# Minibinder swaps against a Bacillota transposase IS30-like HTH domain-containing protein

Target sequence: MRRYKYITFQDRRTLAAAYERGERAADIAERLGVTVATVYRELKRGESTDGSGNVILDRNQRPAYSPVIAQQTVQASFKRRGRTTAESNAGA

Starting binder: MSIEEKLYEEFKKEAEKFKTDDELMNWLFGKLSKNYPNLSDRERFEVVTFMLDKYDEYMEALASQ

In silico complex, binder last:
Amino acid sequence: MRRYKYITFQDRRTLAAAYERGERAADIAERLGVTVATVYRELKRGESTDGSGNVILDRNQRPAYSPVIAQQTVQASFKRRGRTTAESNAGA
Amino acid sequence: MSIEEKLYEEFKKEAEKFKTDDELMNWLFGKLSKNYPNLSDRERFEVVTFMLDKYDEYMEALASQ
């Protein structure tokens, strides 16, 4: 079993469903075939804040996770690594 | 001192020991269960993600040398 596979959007949806059910990060890591650290990093990527800067919590009193926000966070990081040409063309 | 600050100071003393994510996480969960057993899930999440950020900064700095 690989511990260092890339997180796909389908993996994000699987994580989101398990997390919403209240599964622990370690159980989610086993389900996805990744490290626990990878799951915590992914959860952080998908967290959000309200208008006052407070982390939005889910019904389990943990930071809520959005696979869409996580994907946007990764895409924004990719743009910072020097991939701004496409955005400049689109926004001009 | 906050939990994050205390753990980060301990991490800095032992940073060379942690070659993998699993080593860091084992150390961290050991500390949380022994010294901070009553943290809420939210509080634990905040401590864990703080330490992962610090670990990632450390590893990134090593890679740039």

All structures and binding effects here are computed rather than measured, and they may be mistaken.

## Asp41Pro, Arg42Lys, Glu46Lys

This mutant outperforms the starting binder in silico and becomes the parent. All three swaps lie in the binder's third helix. Pro41 rests against target Arg62 as the aspartate did, Lys42 inherits the contact with target Leu57, and position 46 has no lasting partner before or after. The contacts therefore do not explain the gain. Proline often suits a helix's first turn and may steady this one, but no swap is tested alone.

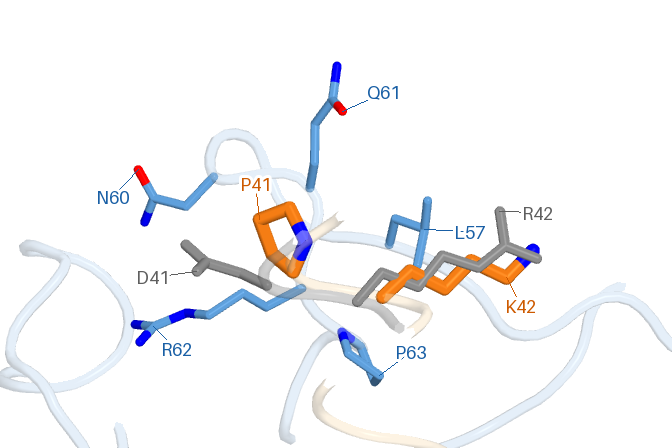
Arg42Lys and Asp41Pro near target Leu57 and Asn60 to Pro63, with old side chains gray, new ones orange and target residues blue. Throughout, dashed lines are the polar contacts of just the one model drawn; some don't hold up in repeat predictions, and the text doesn't count them.

## Glu23Ala, Val48Thr, Asp56Ser

These swaps are expected to hurt badly, so the parent stays. The binder shifts on the target. Ser56 offers target Arg41 a hydrogen bond where aspartate made a salt bridge, and Thr48 brings a polar hydroxyl to the contact with target Tyr40. Either could be costly. Position 23, in the second helix, remains out of steady contact.

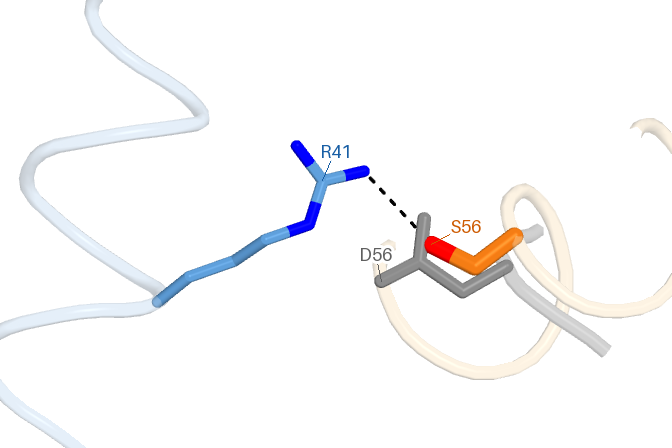
Asp56Ser beside target Arg41.

## Thr20Gln, Asp22Leu, Tyr55Lys

Computed binding drops sharply, and the mutant is set aside. It docks differently: binder loop position 20 loses target Arg2, while Leu22 meets target Phe9 and Gln71, far from the aspartate's faint contacts with target Arg2 and Thr35. Tyr55 only brushed target Arg41, but Lys55 ends up near target Arg13, where like charges may repel.

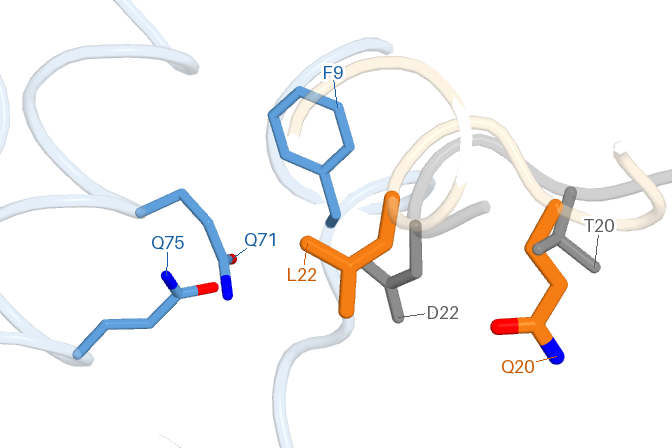
Asp22Leu and Thr20Gln, shown with target Phe9, Gln71 and Gln75.

## Glu23His, Phe29Leu, Phe45Leu

The mutant is far inferior to the parent by the score. In the parent, Phe29 of the second helix covers target Val36 and Tyr40, and Phe45 of the third nestles among target Tyr40, Leu43, Lys44 and Pro63. The leucines instead meet target Gln71 and Val68, respectively, in another pose, and His23 finds no partner. Losing both rings may leave the original hydrophobic patch poorly filled.

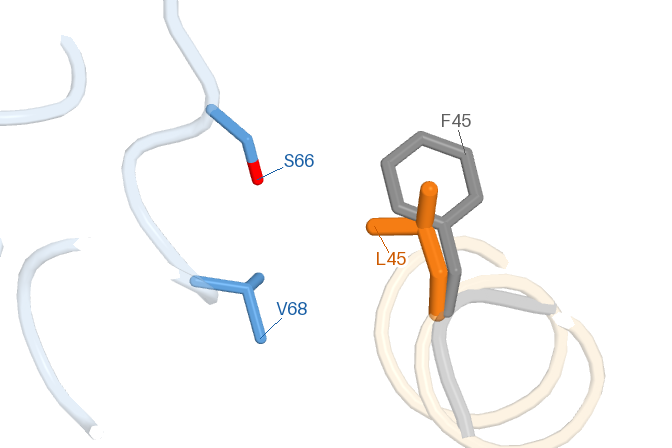
Phe45Leu with target Ser66 and Val68.

## Phe29Leu, Pro41Trp, Phe45Val

This combination is predicted to be severely damaging and is dropped. The binder cannot be placed reliably, so its new contacts are unknown. Both phenylalanines flanking target Tyr40 shrink again, and a bulky tryptophan replaces the compact proline beside target Arg62.

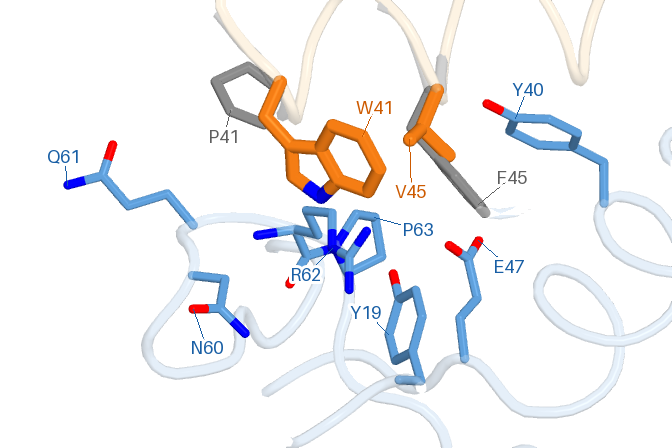
Phe45Val and Pro41Trp with target Tyr19, Tyr40, Glu47 and Asn60 to Pro63.

## Arg44His, Thr49Val, Leu52Ile

These swaps are predicted to be advantageous, and all are carried into a new parent. Val49 keeps the threonine's contact with target Lys44, and its methyl groups may better suit the lysine's hydrocarbon stem. Ile52 sits against target Ala37, Tyr40 and Arg41, as leucine did. His44 grazes target Tyr40, whereas the arginine had no steady partner, and binder Phe45 gives up target Lys44. A subtly better fit of the third helix is plausible, though the credit cannot be divided.

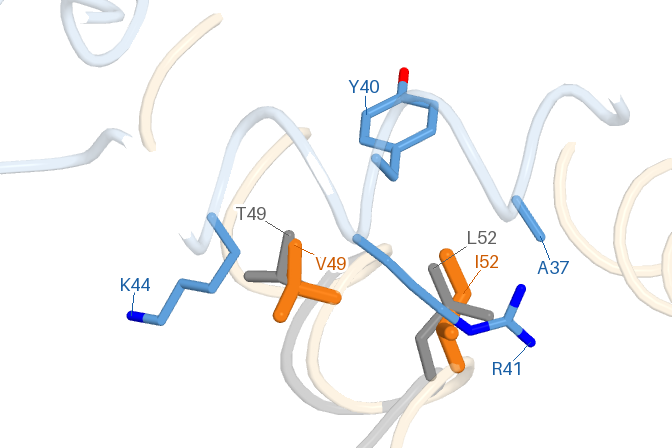
Leu52Ile and Thr49Val facing target Ala37, Tyr40, Arg41 and Lys44.

## Ile3Val, Phe11Tyr, Met51Leu

The mutant underperforms heavily in silico, leaving the parent in place. No dependable docking emerges, although none of these positions steadily touches the target in the parent. Contacts cannot account for this. The swaps, in the first and third helices, may disturb the binder's own packing.

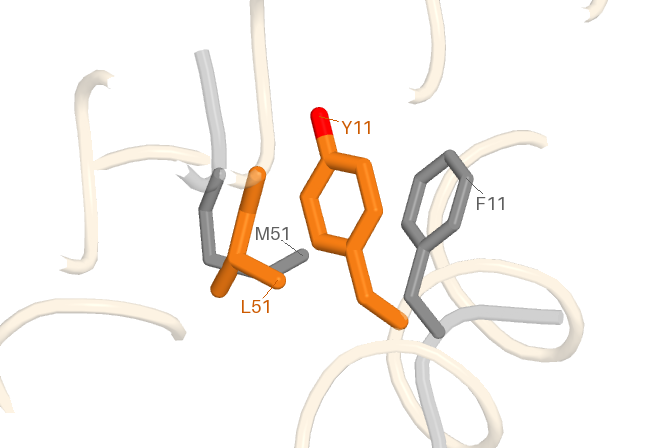
Phe11Tyr and Met51Leu, with no target residue close enough to draw.

## Pro41Met, Val49Ile, Tyr55Lys

Computed binding falls steeply, and the swaps are discarded. The mutant's placement is uncertain. It replaces the proline, now against target Gln61, with a flexible chain and enlarges the residue meeting target Lys44. Lys55 also brings positive charge to a position bordering target Arg41, a possible source of repulsion.

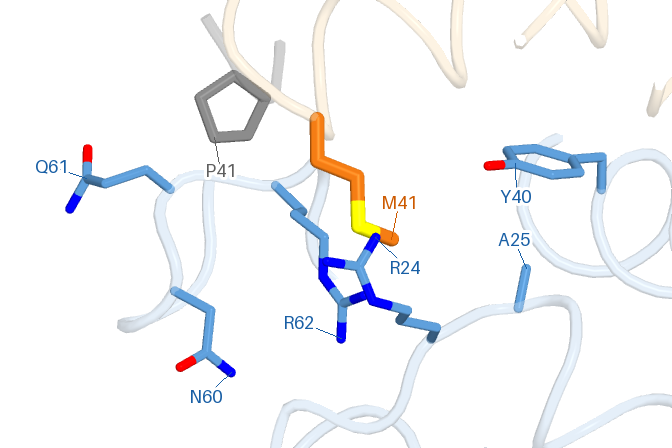
Pro41Met with target Arg24, Ala25, Tyr40 and Asn60 to Arg62.

## Asp21Tyr, Phe29Thr, Phe45Met

This set is expected to hurt greatly and is not kept. No trustworthy complex is found. In the parent's second helix, Asp21 hydrogen-bonds to target Thr35, rests against target Ala37 and forms a salt bridge with target Arg41. Tyrosine cannot supply that charge, and both aromatic neighbors of target Tyr40 disappear at the same time.

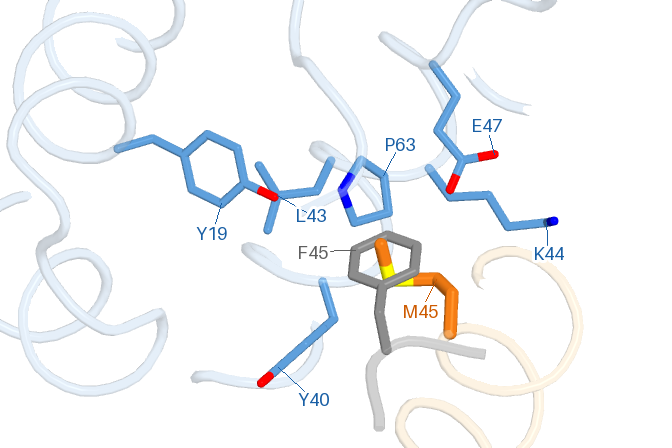
Phe45Met among target Tyr19, Tyr40, Leu43, Lys44, Glu47 and Pro63.

## His44Asn, Ile52Leu, Ser64Ala

The mutant is inferior by the score, so the parent holds. Restored Leu52 reaches the same target residues as isoleucine: Ala37, Tyr40 and Arg41. Asn44 loses the histidine's light touch on target Tyr40, position 64 stays uninvolved, and binder Asp21 no longer nestles against target Thr35. This fits a preference for His44 or Ile52 without separating them.

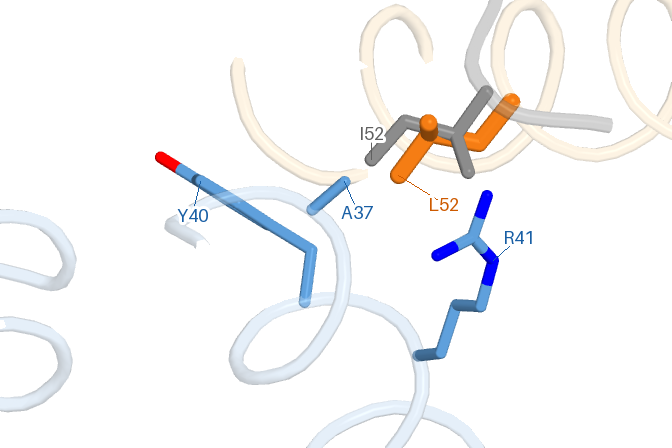
Ile52Leu against target Ala37, Tyr40 and Arg41.

## Asp21Lys, Asp22Glu, Phe29Gln

These swaps are predicted to be highly damaging and go no further. Lys21 still touches target Ala37, but loses the hydrogen bond to target Thr35 and faces target Arg41 with a like charge. Polar Gln29 leaves target Val36 and Tyr40, binder Met25 slips off target Ala37, and Glu22 only skims target Thr35. Added contacts from binder Pro41, Phe45 and Val49 apparently cannot offset the second helix's losses.

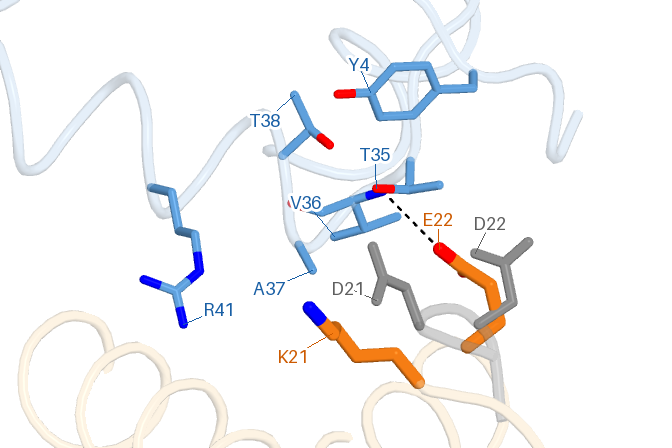
Asp21Lys and Asp22Glu with target Tyr4, Thr35 to Thr38 and Arg41.

## Met25Lys, Pro41Leu, Phe45Tyr

The parent remains, as this mutant badly underperforms it in silico. Its position on the target is unresolved. Lysine puts a charge where Met25 covered target Val36, Ala37 and Tyr40, and Tyr45 adds a hydroxyl to the ring that lay by target Leu43 and Pro63. Both may suit these nonpolar surfaces poorly, though losing the proline could also matter.

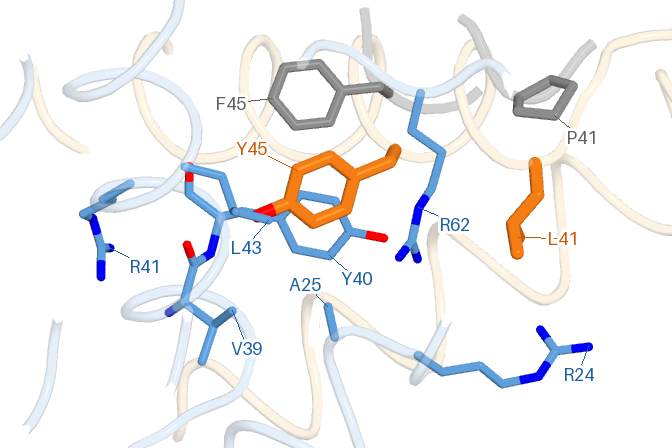
Phe45Tyr and Pro41Leu with target Arg24, Ala25, Val39 to Arg41, Leu43 and Arg62.

## Phe45Ala, Val48Ile, Val49Ala

Computed binding goes down a long way, and the mutant is abandoned. It yields no reliable pose. The alanines remove most of the bulk that met target Tyr40, Leu43, Pro63 and Lys44, and one extra carbon at position 48, beside target Tyr40, is unlikely to compensate.

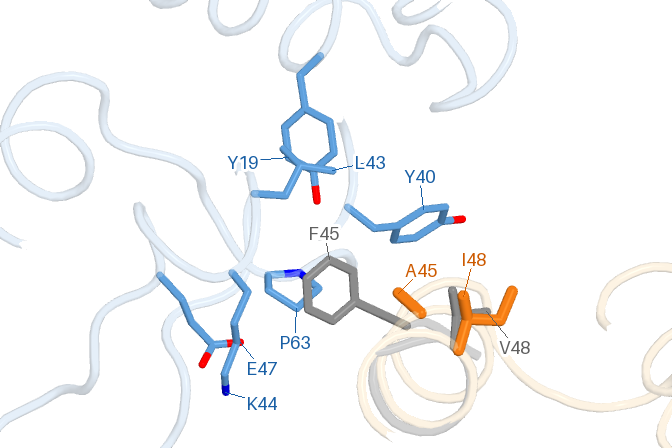
Phe45Ala and Val48Ile with target Tyr19, Tyr40, Leu43, Lys44, Glu47 and Pro63.

## Ile52Val, Tyr55Thr, Asp56Asn

By the score, this mutant is much inferior and does not replace the parent. Its docking is unclear. All three positions border target Arg41 in the parent: the swaps shorten the hydrophobic side chain at 52, remove the ring at 55 and neutralize the salt-bridging charge at 56. Together they probably loosen the hold on that arginine.

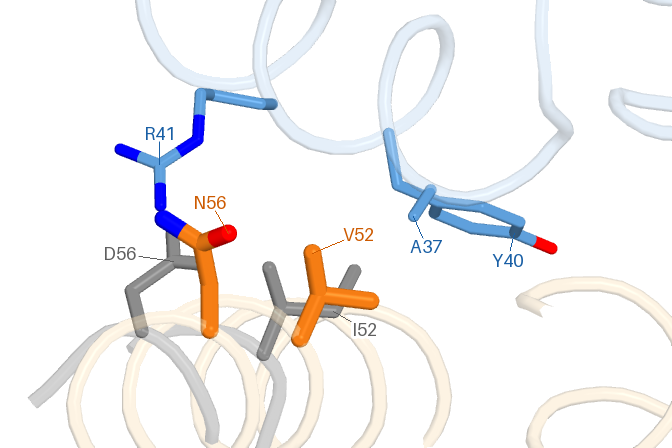
Ile52Val and Asp56Asn near target Ala37, Tyr40 and Arg41.

## Asp21Gln, Phe45Met, Ile52Tyr

A large loss of binding is expected, so none of these swaps is retained. The complex cannot be modelled with confidence. Glutamine lacks the charge that paired Asp21 with target Arg41, methionine removes the ring by target Leu43, and tyrosine may crowd the space Ile52 fills between target Ala37, Tyr40 and Arg41.

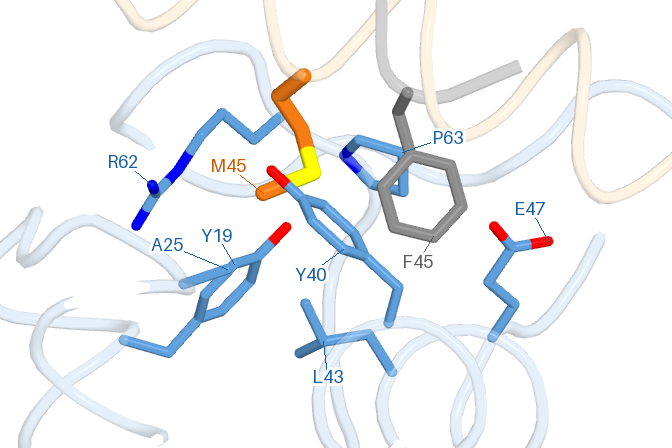
Phe45Met with target Tyr19, Ala25, Tyr40, Leu43, Glu47, Arg62 and Pro63.

## Lys42Glu, Ile52Ser, Asp56Arg

The trio is predicted to be very damaging, and the parent stands. No convincing pose appears. Arg56 turns an attraction to target Arg41 into likely repulsion, and small, polar Ser52 cannot replace the isoleucine's hydrophobic bulk. The charge reversal at 42, next to target Leu57, cannot be judged separately.

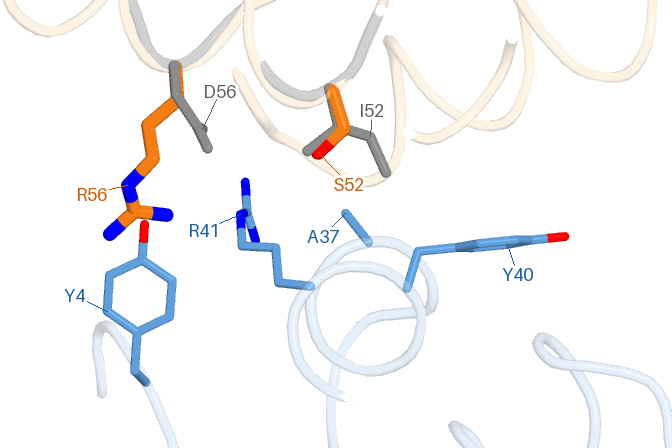
Ile52Ser and Asp56Arg with target Tyr4, Ala37, Tyr40 and Arg41.

## Met25Ala, Val48Trp, Tyr55Asn

These swaps are predicted to be tolerated, roughly matching the parent without displacing it. Ala25 gives up target Val36, Ala37 and Tyr40, but Trp48 extends from target Tyr40 to Val36, suggesting that the large ring fills space the methionine vacates. Binder Val49 gains target Tyr40 as binder Phe29 loses it. Asn55 drops the faint contact with target Arg41, so tyrosine seems dispensable in this setting.

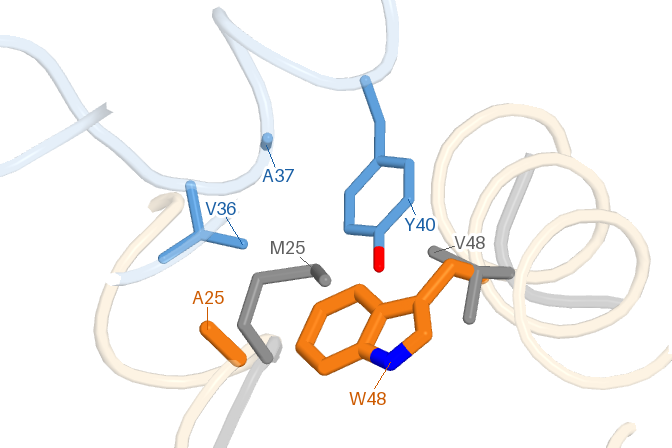
Met25Ala and Val48Trp beside target Val36, Ala37 and Tyr40.

## Phe29Leu, Phe45Met, Val49Pro

The mutant underperforms in silico and is not adopted. Met45 preserves the contacts with target Tyr40, Leu43 and Pro63, so methionine can occupy this site. However, Leu29 hardly reaches target Val36 and Tyr40, and Pro49 loses target Lys44 and may distort the middle of the helix. Binder His44 gains a hydrogen bond and closer contact with target Tyr40, and binder Pro41 reaches target Arg62, apparently without making up the loss.

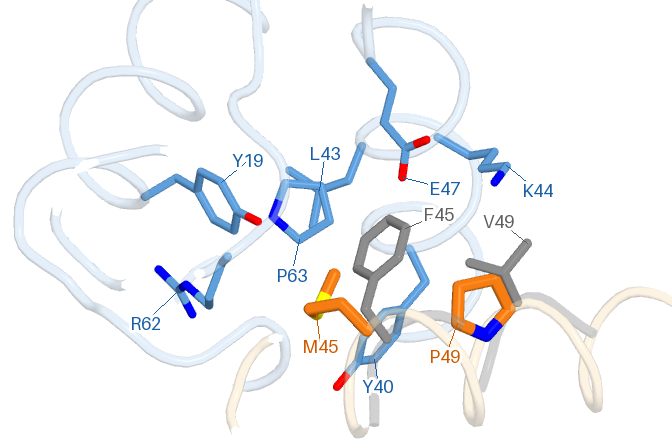
Phe45Met and Val49Pro with target Tyr19, Tyr40, Leu43, Lys44, Glu47, Arg62 and Pro63.

## Phe29Ser, Val48Tyr, Tyr55Glu

Computed binding declines drastically, and the parent is retained. The mutant has no well-defined placement. Serine cannot cover target Val36 and Tyr40 as Phe29 did. Tyr48 may be crowded because Met25 remains, unlike in the tolerated tryptophan mutant. Any attraction between Glu55 and target Arg41 is not enough to offset the other changes.

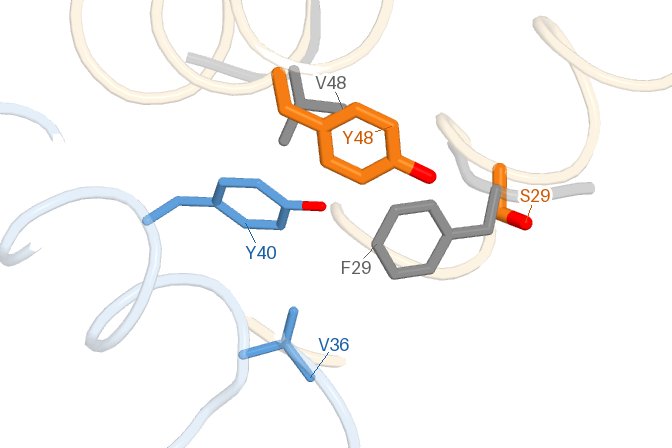
Phe29Ser and Val48Tyr near target Val36 and Tyr40.

## The final design

The best design carries Asp41Pro, Arg42Lys, Arg44His, Glu46Lys, Thr49Val and Leu52Ile. It outperforms the starting binder in silico, and its interface is predicted with confidence.

Final binder: MSIEEKLYEEFKKEAEKFKTDDELMNWLFGKLSKNYPNLSPKEHFKVVVFMIDKYDEYMEALASQ

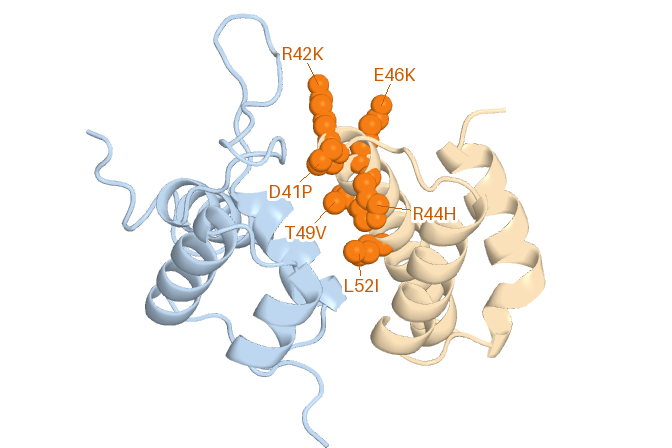
The final complex, with the target pale blue, the binder pale orange and side chains that differ from the start as orange spheres.

## What this target wants

The predictions favor a hydrophobic surround for target Tyr40, supplied by binder Met25, Phe29, Phe45, Val48 and Ile52 and extending over target Val36, Ala37, Leu43 and Pro63. Phenylalanine is the best-supported choice at 29 and 45, since every mutant replacing either fares worse. Bulk can apparently be redistributed, as when Trp48 accompanies Ala25.

They also favor acids at binder positions 21 and 56, both pairing with target Arg41, with Asp21 additionally hydrogen-bonding to target Thr35. At the edges, the preferred design has compact Val49 against target Lys44, His44 near target Tyr40, and Pro41 and Lys42 meeting the target loop at Gln61 and Leu57.

The changes to avoid are neutralizing or reversing those acids, placing positive charge near target Arg41, putting polar groups into the hydrophobic patch and introducing proline mid-helix. Even mild swaps away from the interface can be costly. Because every mutant combines several swaps, these preferences are inferences from predicted patterns.